A minibinder for a bacterial ester cyclase

A phenylalanine one residue from the end of the target chain presents its ring to two helices of the starting binder. The target is an ester cyclase from a Solirubrobacterales bacterium, and the binder is an 89-residue miniprotein whose tail reaches into a pocket in the enzyme. Every structure here is computed rather than measured, and every verdict on binding comes from a prediction about the interface.

Target sequence: MSSTINSSIDVALRTQLDYYGEGRYDLAEEVVTADYVDHEAPPGTPAGPEGANAVLRWLRGAFNDLSYQVKDAFGDGDRVAIRLITRGTHTGEFMGKPATGRSFEMEAIHLYRIENGRVAEHWAKRDDLALAHQIGLFE

Starting binder: MIKFRNVEELRNFLRDFFESVDKEEIVAAIESMDSSERKEYFSEMRRDMRSMMKFIRENPDLTDEEVRELMEMLEEMFYILFRYYFSYI

Backbone model:
């Protein structure tokens, strides 16, 4: 089977695991396009690598050990889906709540559009309430 | 802090929220806040969510099914208001 079919999956996996999962700020321009849009990012997040790094900084500020365990990954053309388990510890301020030191585990599906070997767009469906409950966001 | 005299006031509040919510207005409001304002906004919303959850759980007039229904509505409201702050988690 052609390695071209697998190259979009490899781009998404590198972005998810090496960039976000390892906190590799230096990879931003390699993994996302200049006009990259994260549809899940807070309103006002810049496009492109600048916005990706802003999101990464925010994530690691709240959960300094954030990690992902891939459960399934598949693609068709320039579209990739990754089903994974996110794990982390609430080590910094998140949504106004100071660090609790509590850990969480959450299933998510991340969706990507790949363009010229980089991620151009990102979407996700996550079990946000599971995270909120586990870290005591409403306690 | 949000308070309700009875369950019907809570149901009306939730119905009004879902009938009137405008995602573009939520986006615009968040964009207008700096990081300090967002932190305070989220703290207030967390307190309101906690208050509503406590009211539902402790209300002797609700059946178990009604508690589940109202908690599901609160969860959906939470998602609508906060989804953008979970991003790549």
């Amino acid at each position: 089977m052609s390695s071209t079919i697998n190259s979009s999956i490899d781009v998404a996996l590198r972005t998810q695991l090496d960039y976000y999962g390892e906190g590799r700020y230096d990879l931003a321009e390699e993994v996302v396009t200049a006009d990259y849009v994260d549809h899940e990012a807070p309103p006002g997040t810049p496009a492109g690598p600048e916005g990706a790094n802003a999101v990464l900084r925010w994530l690691r500020g709240a959960f300094n050990d954030l990690s992902y365990q891939v459960k399934d990954a598949f693609g068709d053309g320039d579209r990739v889906a990754i089903r994974l388990i996110t794990r982390g510890t609430h080590t910094g301020e998140f949504m106004g709540k100071p660090a609790t030191g509590r850990s969480f585990e959450m299933e998510a599906i991340h969706l990507y559009r790949i363009e010229n070997g980089r991620v151009a767009e990102h979407w996700a469906k996550r079990d946000d309430l599971a995270l909120a409950h586990q870290i005591g966001l409403f306690e | 802090m949000i308070k309700f005299r009875n369950v019907e006031e809570l149901r009306n509040f939730l119905r009004d929220f879902f009938e009137s919510v405008d995602k573009e207005e939520i986006v615009a409001a968040i964009e207008s806040m700096d990081s300090s304002e967002r932190k305070e906004y989220f703290s207030e919303m967390r307190r309101d969510m906690r208050s509503m959850m406590k009211f539902i759980r402790e209300n002797p007039d609700l059946t178990d099914e009604e508690v589940r229904e109202l908690m599901e509505m609160l969860e959906e409201m939470f998602y609508i208001l906060f989804r953008y702050y979970f991003s790549y988690i």

Each mutant carries substitutions in the binder and is compared with the working design, the best found up to that point.

Q: Is arginine 46 to lysine a gain, a loss or neutral for predicted binding?

A: A large loss. Arg46, in the third helix, hydrogen-bonds to the backbone of target Met95 and Gly96 and lies against Lys97, Leu137 and Phe138. With lysine, no reliable pose emerges. The charge is unchanged, so arginine's broad, flat tip and extra hydrogen-bond donors probably matter.

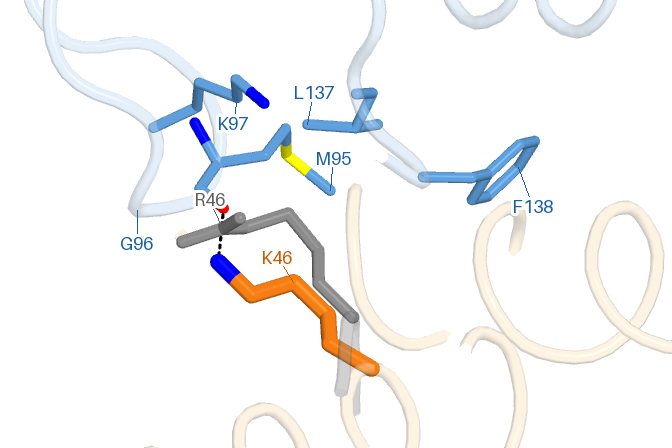
Arginine 46 to lysine near target Met95, Gly96 and Phe138, with the old side chain gray, the new one orange and target residues blue. Dashes in these pictures mark polar contacts in a single prediction; the description keeps to bonds found in a majority of the models.

Q: If the binder carried phenylalanine 86 to tyrosine, would its predicted binding get stronger?

A: No, it would stay about the same. This tail residue keeps target Phe94 and Arg126, loses Met95, Asp128 and Leu131, and gains a backbone hydrogen bond with Glu40. The trade appears even, and Phe86 stays.

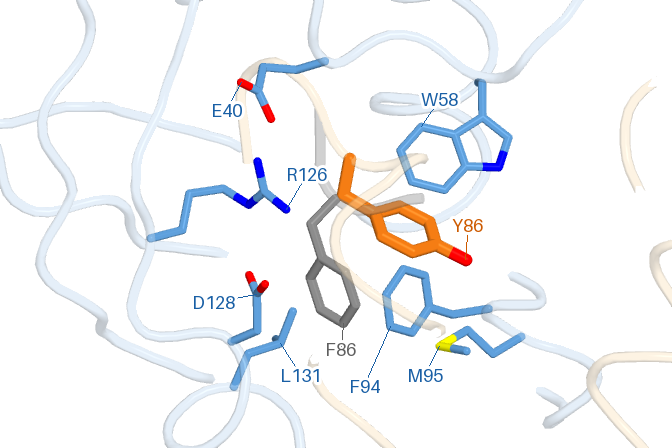
Phenylalanine 86 to tyrosine, with target Glu40, Phe94 and Arg126.

Q: Does the mutant with methionine 49 to leucine and serine 87 to isoleucine retain, exceed or fall short of the working design's predicted binding?

A: It falls short. Leu49 still touches target Phe138. Ile87 rests on target Glu40, Ala41 and Pro42, giving up serine's hydrogen bond to Asp38 and its backbone bond to Arg126. Losing those polar links is a plausible cause, though neither substitution is tested alone.

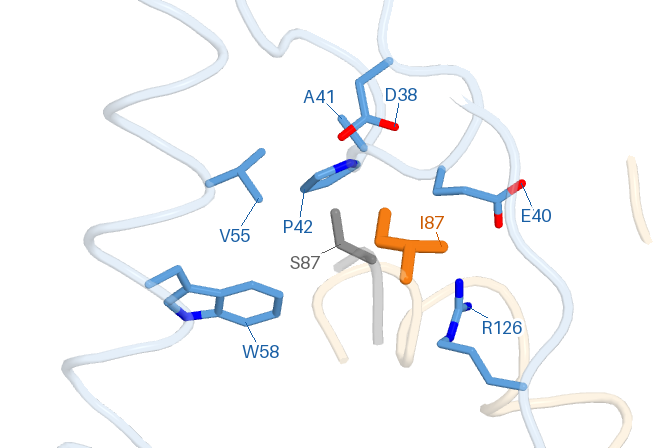
Serine 87 to isoleucine, with target Asp38, Glu40 and Arg126.

Q: How would you describe the predicted impact of glutamate 31 to leucine with arginine 46 to tryptophan?

A: Negative. Leu31, in the second helix, touches target Pro42 as well as Pro43. Trp46 keeps the hydrogen bond to target Met95 but loses the one to Gly96. A rigid ring may fit this backbone less well than arginine, although the pair shares the result.

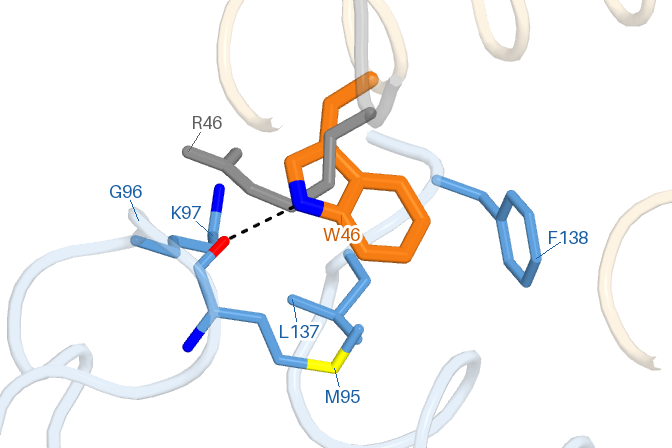
Arginine 46 to tryptophan, with target Met95, Gly96 and Leu137.

Q: Would you label tyrosine 88 to methionine a predicted gain, loss or neutral change?

A: A gain, and this mutant becomes the working design. Met88 leaves target Gln16, Asp38, His110 and Tyr112 and reaches Val55 and Leu59, keeping Tyr20, His122 and the backbone hydrogen bond to Tyr68. A flexible, nonpolar side chain seems to suit the pocket's greasy wall.

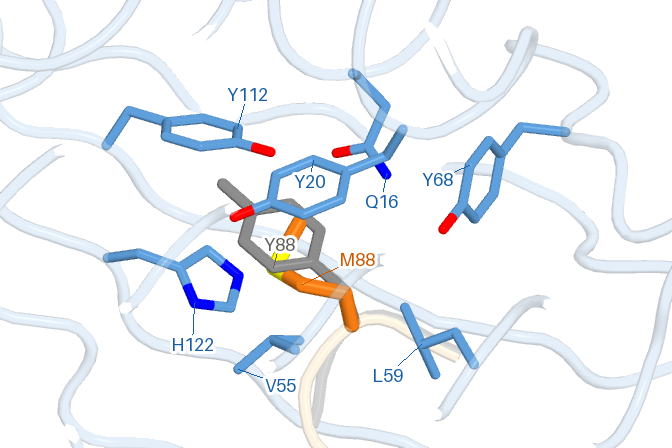
Tyrosine 88 to methionine, with target Tyr20, Val55, Leu59 and His122.

Q: Would phenylalanine 42 to leucine be expected to strengthen binding?

A: No, predicted binding is about the same. Both side chains lean from the third helix onto target Met95, so an aromatic ring appears unnecessary here. The working design keeps Phe42.

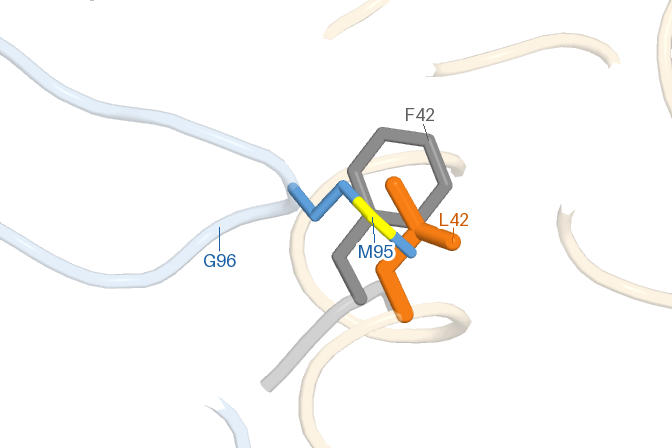
Phenylalanine 42 to leucine, with target Met95 and Gly96.

Q: With phenylalanine 78 to alanine and phenylalanine 86 to valine, is predicted binding retained, exceeded or reduced?

A: Reduced. Ala78, in the fourth helix, keeps target Phe138 but loses Leu129 and Leu137, while Val86 no longer reaches target Leu131. Removing two rings probably leaves hydrophobic surface poorly covered, though their separate costs are unknown.

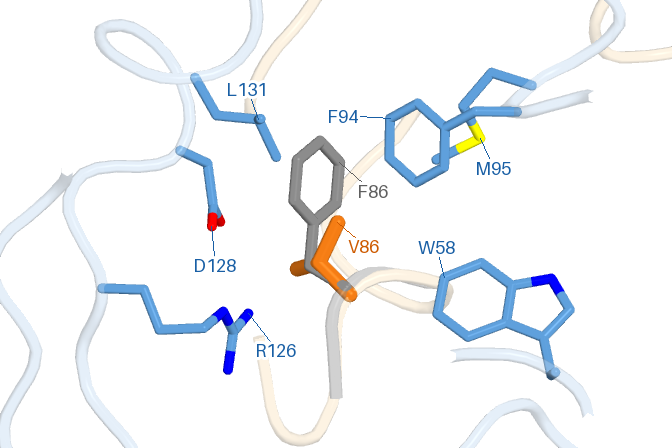
Phenylalanine 86 to valine, with target Phe94, Arg126 and Leu131.

Q: What is the predicted impact of arginine 46 to tryptophan alone?

A: Strongly negative. Trp46 touches target Met95 and Leu137 but makes neither of arginine's backbone hydrogen bonds. Nearby, binder Met49 and Arg50 lose target Phe138. The bulky ring seems both to remove polar anchoring and to disturb its neighbours.

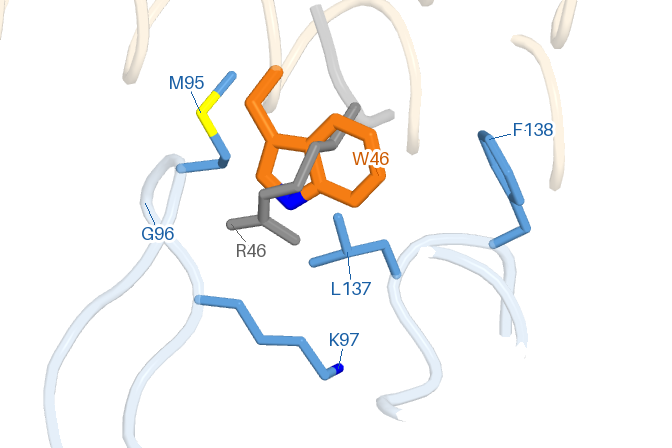
Arginine 46 to tryptophan, with target Met95, Leu137 and Phe138.

Q: Is valine 27 to aspartate with tyrosine 85 to valine a gain, a loss or neutral in the prediction?

A: A gain, and both substitutions enter the working design. Asp27 touches target Pro43 as valine did. Position 85 moves from target Pro42 to Phe94 and Met95, a nonpolar patch that may suit a compact valine. Binder Arg38 also regains a hydrogen bond to the Pro43 backbone. Neither substitution can claim the credit alone.

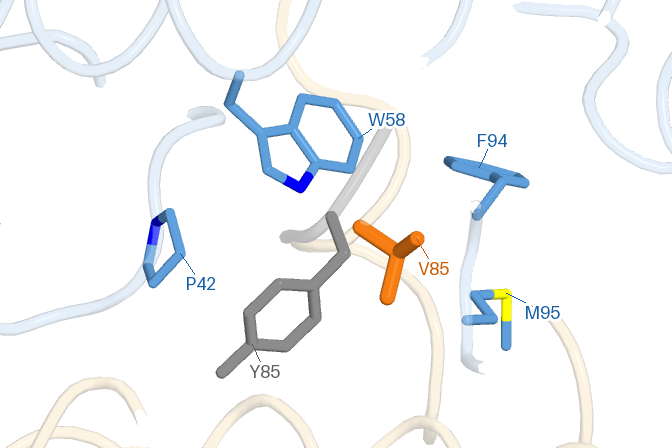
Tyrosine 85 to valine, with target Pro42, Phe94 and Met95.

Q: If the binder carried arginine 46 to aspartate and tyrosine 84 to phenylalanine, would predicted binding get stronger?

A: No, it would weaken greatly. Asp46 forms a salt bridge with target Lys97 but loses arginine's packing and backbone hydrogen bonds, now to Met95 and Leu137. Phe84 keeps target Pro42 and Pro43 but loses Ala41, and the binder shifts. The salt bridge apparently cannot offset the pair's losses.

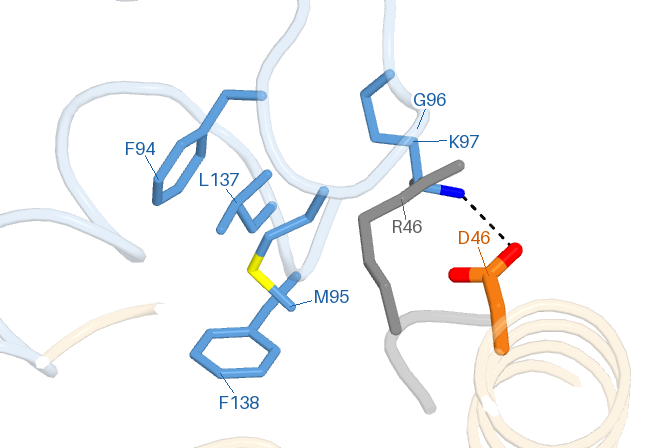
Arginine 46 to aspartate, with target Met95, Lys97 and Leu137.

Q: Does glutamate 75 to lysine with phenylalanine 78 to tyrosine retain, exceed or fall short of the working design's predicted binding?

A: It falls far short. Lys75 still touches target Leu129, and Tyr78 keeps Leu129 and Phe138, losing only Asp128. These small contact changes do not explain so large a drop.

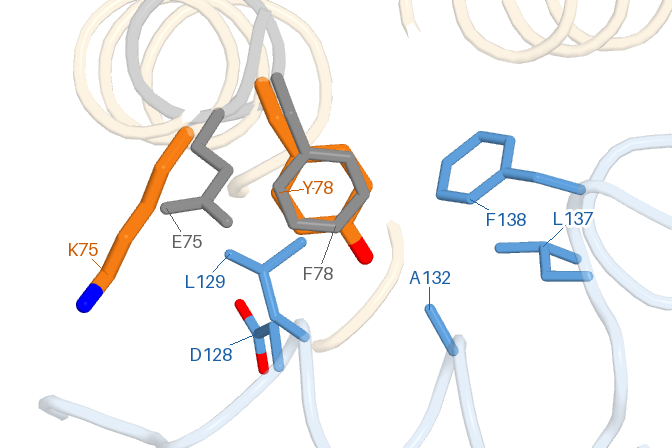
Phenylalanine 78 to tyrosine and glutamate 75 to lysine, with target Asp128, Leu129 and Phe138.

Q: How would you describe the predicted effect of glutamate 31 to leucine with isoleucine 89 to proline?

A: Negative. Leu31 stays on target Pro43. Ile89, the binder's terminal residue, sits among target Leu59, Phe63, Phe94, Phe104, Met106 and Leu131. Pro89 instead lies by target Tyr20, Val55, Leu59 and His122, much the site Met88 occupied. This rearrangement may be the cost, but two substitutions are involved.

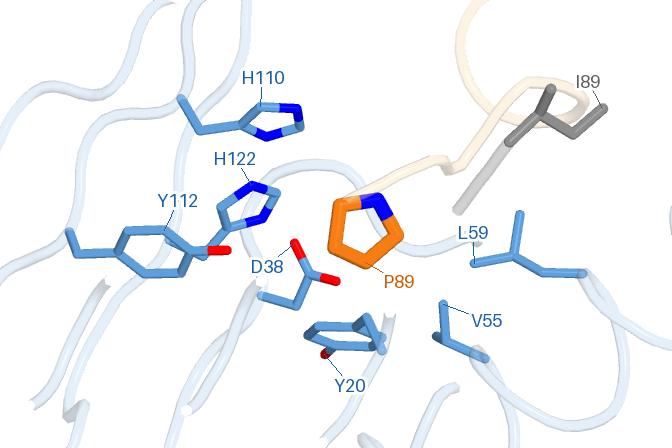
Isoleucine 89 to proline near target Tyr20, Val55 and His122, with the old binder laid onto the new pose.

Q: Would you label serine 43 to valine with isoleucine 89 to threonine a predicted gain, loss or neutral change?

A: A gain, and both are carried forward. Ser43, in the third helix, only grazes target Met95 and Gly96, whereas valine settles against them. Thr89 has fewer nonpolar contacts than isoleucine but keeps target Leu59, Leu131 and the backbone hydrogen bond to Thr86. Binder Ser87 also recovers its bond to target Asp38. Either substitution, or both, could be responsible.

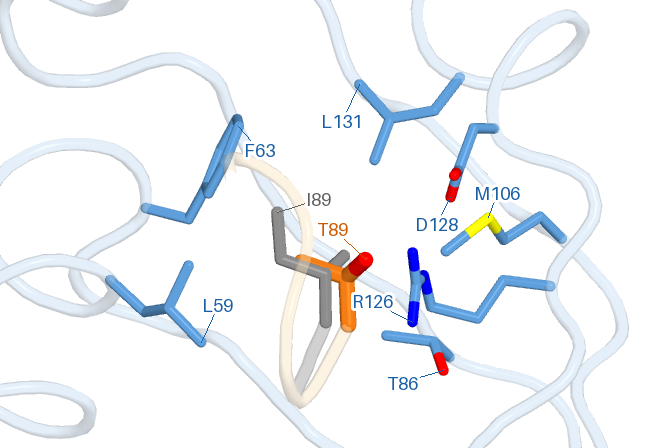
Isoleucine 89 to threonine, with target Leu59, Thr86 and Leu131.

Q: Would phenylalanine 78 to isoleucine with tyrosine 84 to leucine make predicted binding stronger?

A: No, much weaker. Ile78 loses target Asp128 and Ala132. Tyr84 lies along the target loop from Glu40 to Pro43, while leucine finds no lasting contact, and the binder shifts. Broad rings probably cover these surfaces better, though their contributions are not separated.

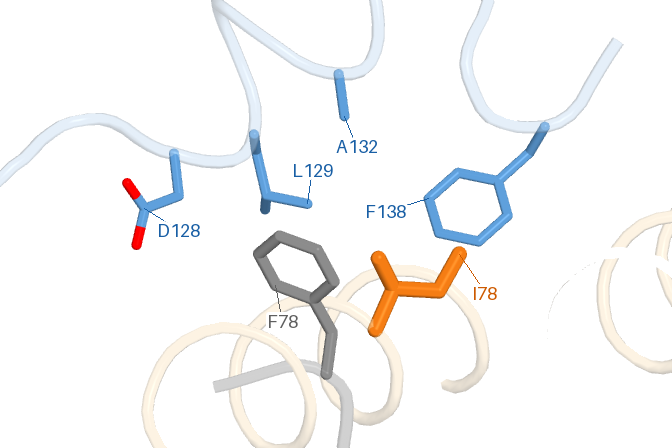
Phenylalanine 78 to isoleucine, with target Asp128, Leu129, Ala132 and Phe138.

Q: Does methionine 53 to arginine retain, exceed or fall short of the working design's predicted binding?

A: It falls far short. Arg53 still touches target Phe138, but binder Arg50 loses its hydrogen bond to the target Glu139 backbone, and Val43 loses target Met95. Another positive charge one helical turn from Arg50 may unsettle this largely nonpolar contact.

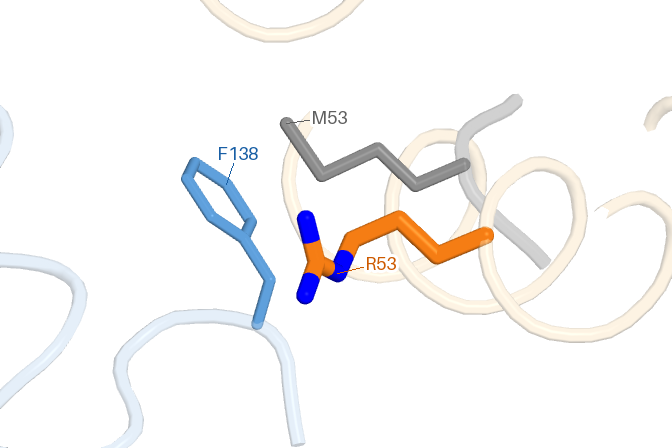
Methionine 53 to arginine, with target Phe138.

Q: What impact is predicted for threonine 89 to proline?

A: A strongly negative one. Proline again moves toward target Tyr20, Val55 and His122, abandoning Leu131 and the hydrogen bond to Thr86 despite new backbone bonds to Gln16 and Tyr68. With a constrained backbone and no amide hydrogen, it probably cannot hold the tail in its former arrangement.

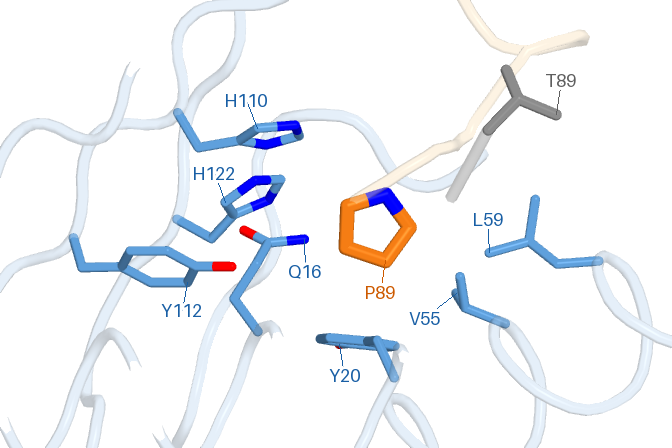
Threonine 89 to proline near target Gln16, Tyr20 and His122, with the old binder laid onto the new pose.

Q: Is methionine 49 to alanine with arginine 83 to lysine a gain, a loss or neutral for predicted binding?

A: A large loss, with no trustworthy pose. In the working design, Met49 rests on target Phe138 and the backbone of Arg83 hydrogen-bonds to target Arg126. Alanine probably leaves a gap beside Phe138, but lysine may also contribute.

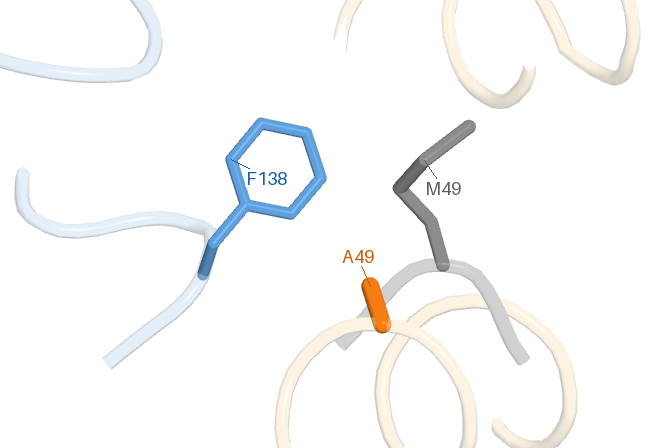
Methionine 49 to alanine, with target Phe138.

The best design overall combines valine 27 to aspartate, serine 43 to valine, tyrosine 85 to valine, tyrosine 88 to methionine and isoleucine 89 to threonine. Its interface is modelled with confidence, and its predicted binding is far better than that of the starting binder.

Final binder: MIKFRNVEELRNFLRDFFESVDKEEIDAAIESMDSSERKEYFVEMRRDMRSMMKFIRENPDLTDEEVRELMEMLEEMFYILFRYVFSMT

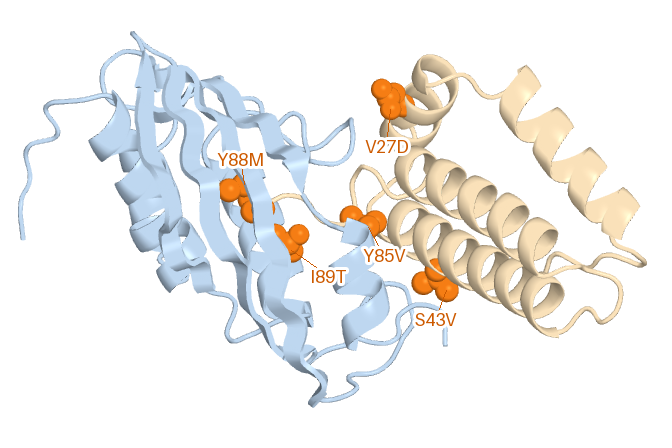
The final complex, with the target pale blue, the binder pale orange and side chains that differ from the start as orange spheres.

The predictions favor a binder that grips the target's Met95 loop and Phe138 while threading its tail into the pocket. Binder position 46 wants arginine, able to pack and to bond with target backbone, even beside the like charge of target Lys97. Around target Phe138, the favored binder residues are nonpolar Met49, Met53 and Phe78. Valines at 43 and 85 fit against target Met95, though each arrives with a second substitution.

In the tail, the predictions favor aromatic rings at 84 and 86, a small hydrogen-bonding serine at 87, flexible methionine at 88, and threonine or isoleucine at 89. Only methionine 88 shows its benefit in isolation. They argue most clearly against lysine or tryptophan at 46, arginine at 53 and proline at 89, and, on the evidence of paired substitutions, against aspartate at 46 and against trimming the side chains at 49, 78, 84 and 86.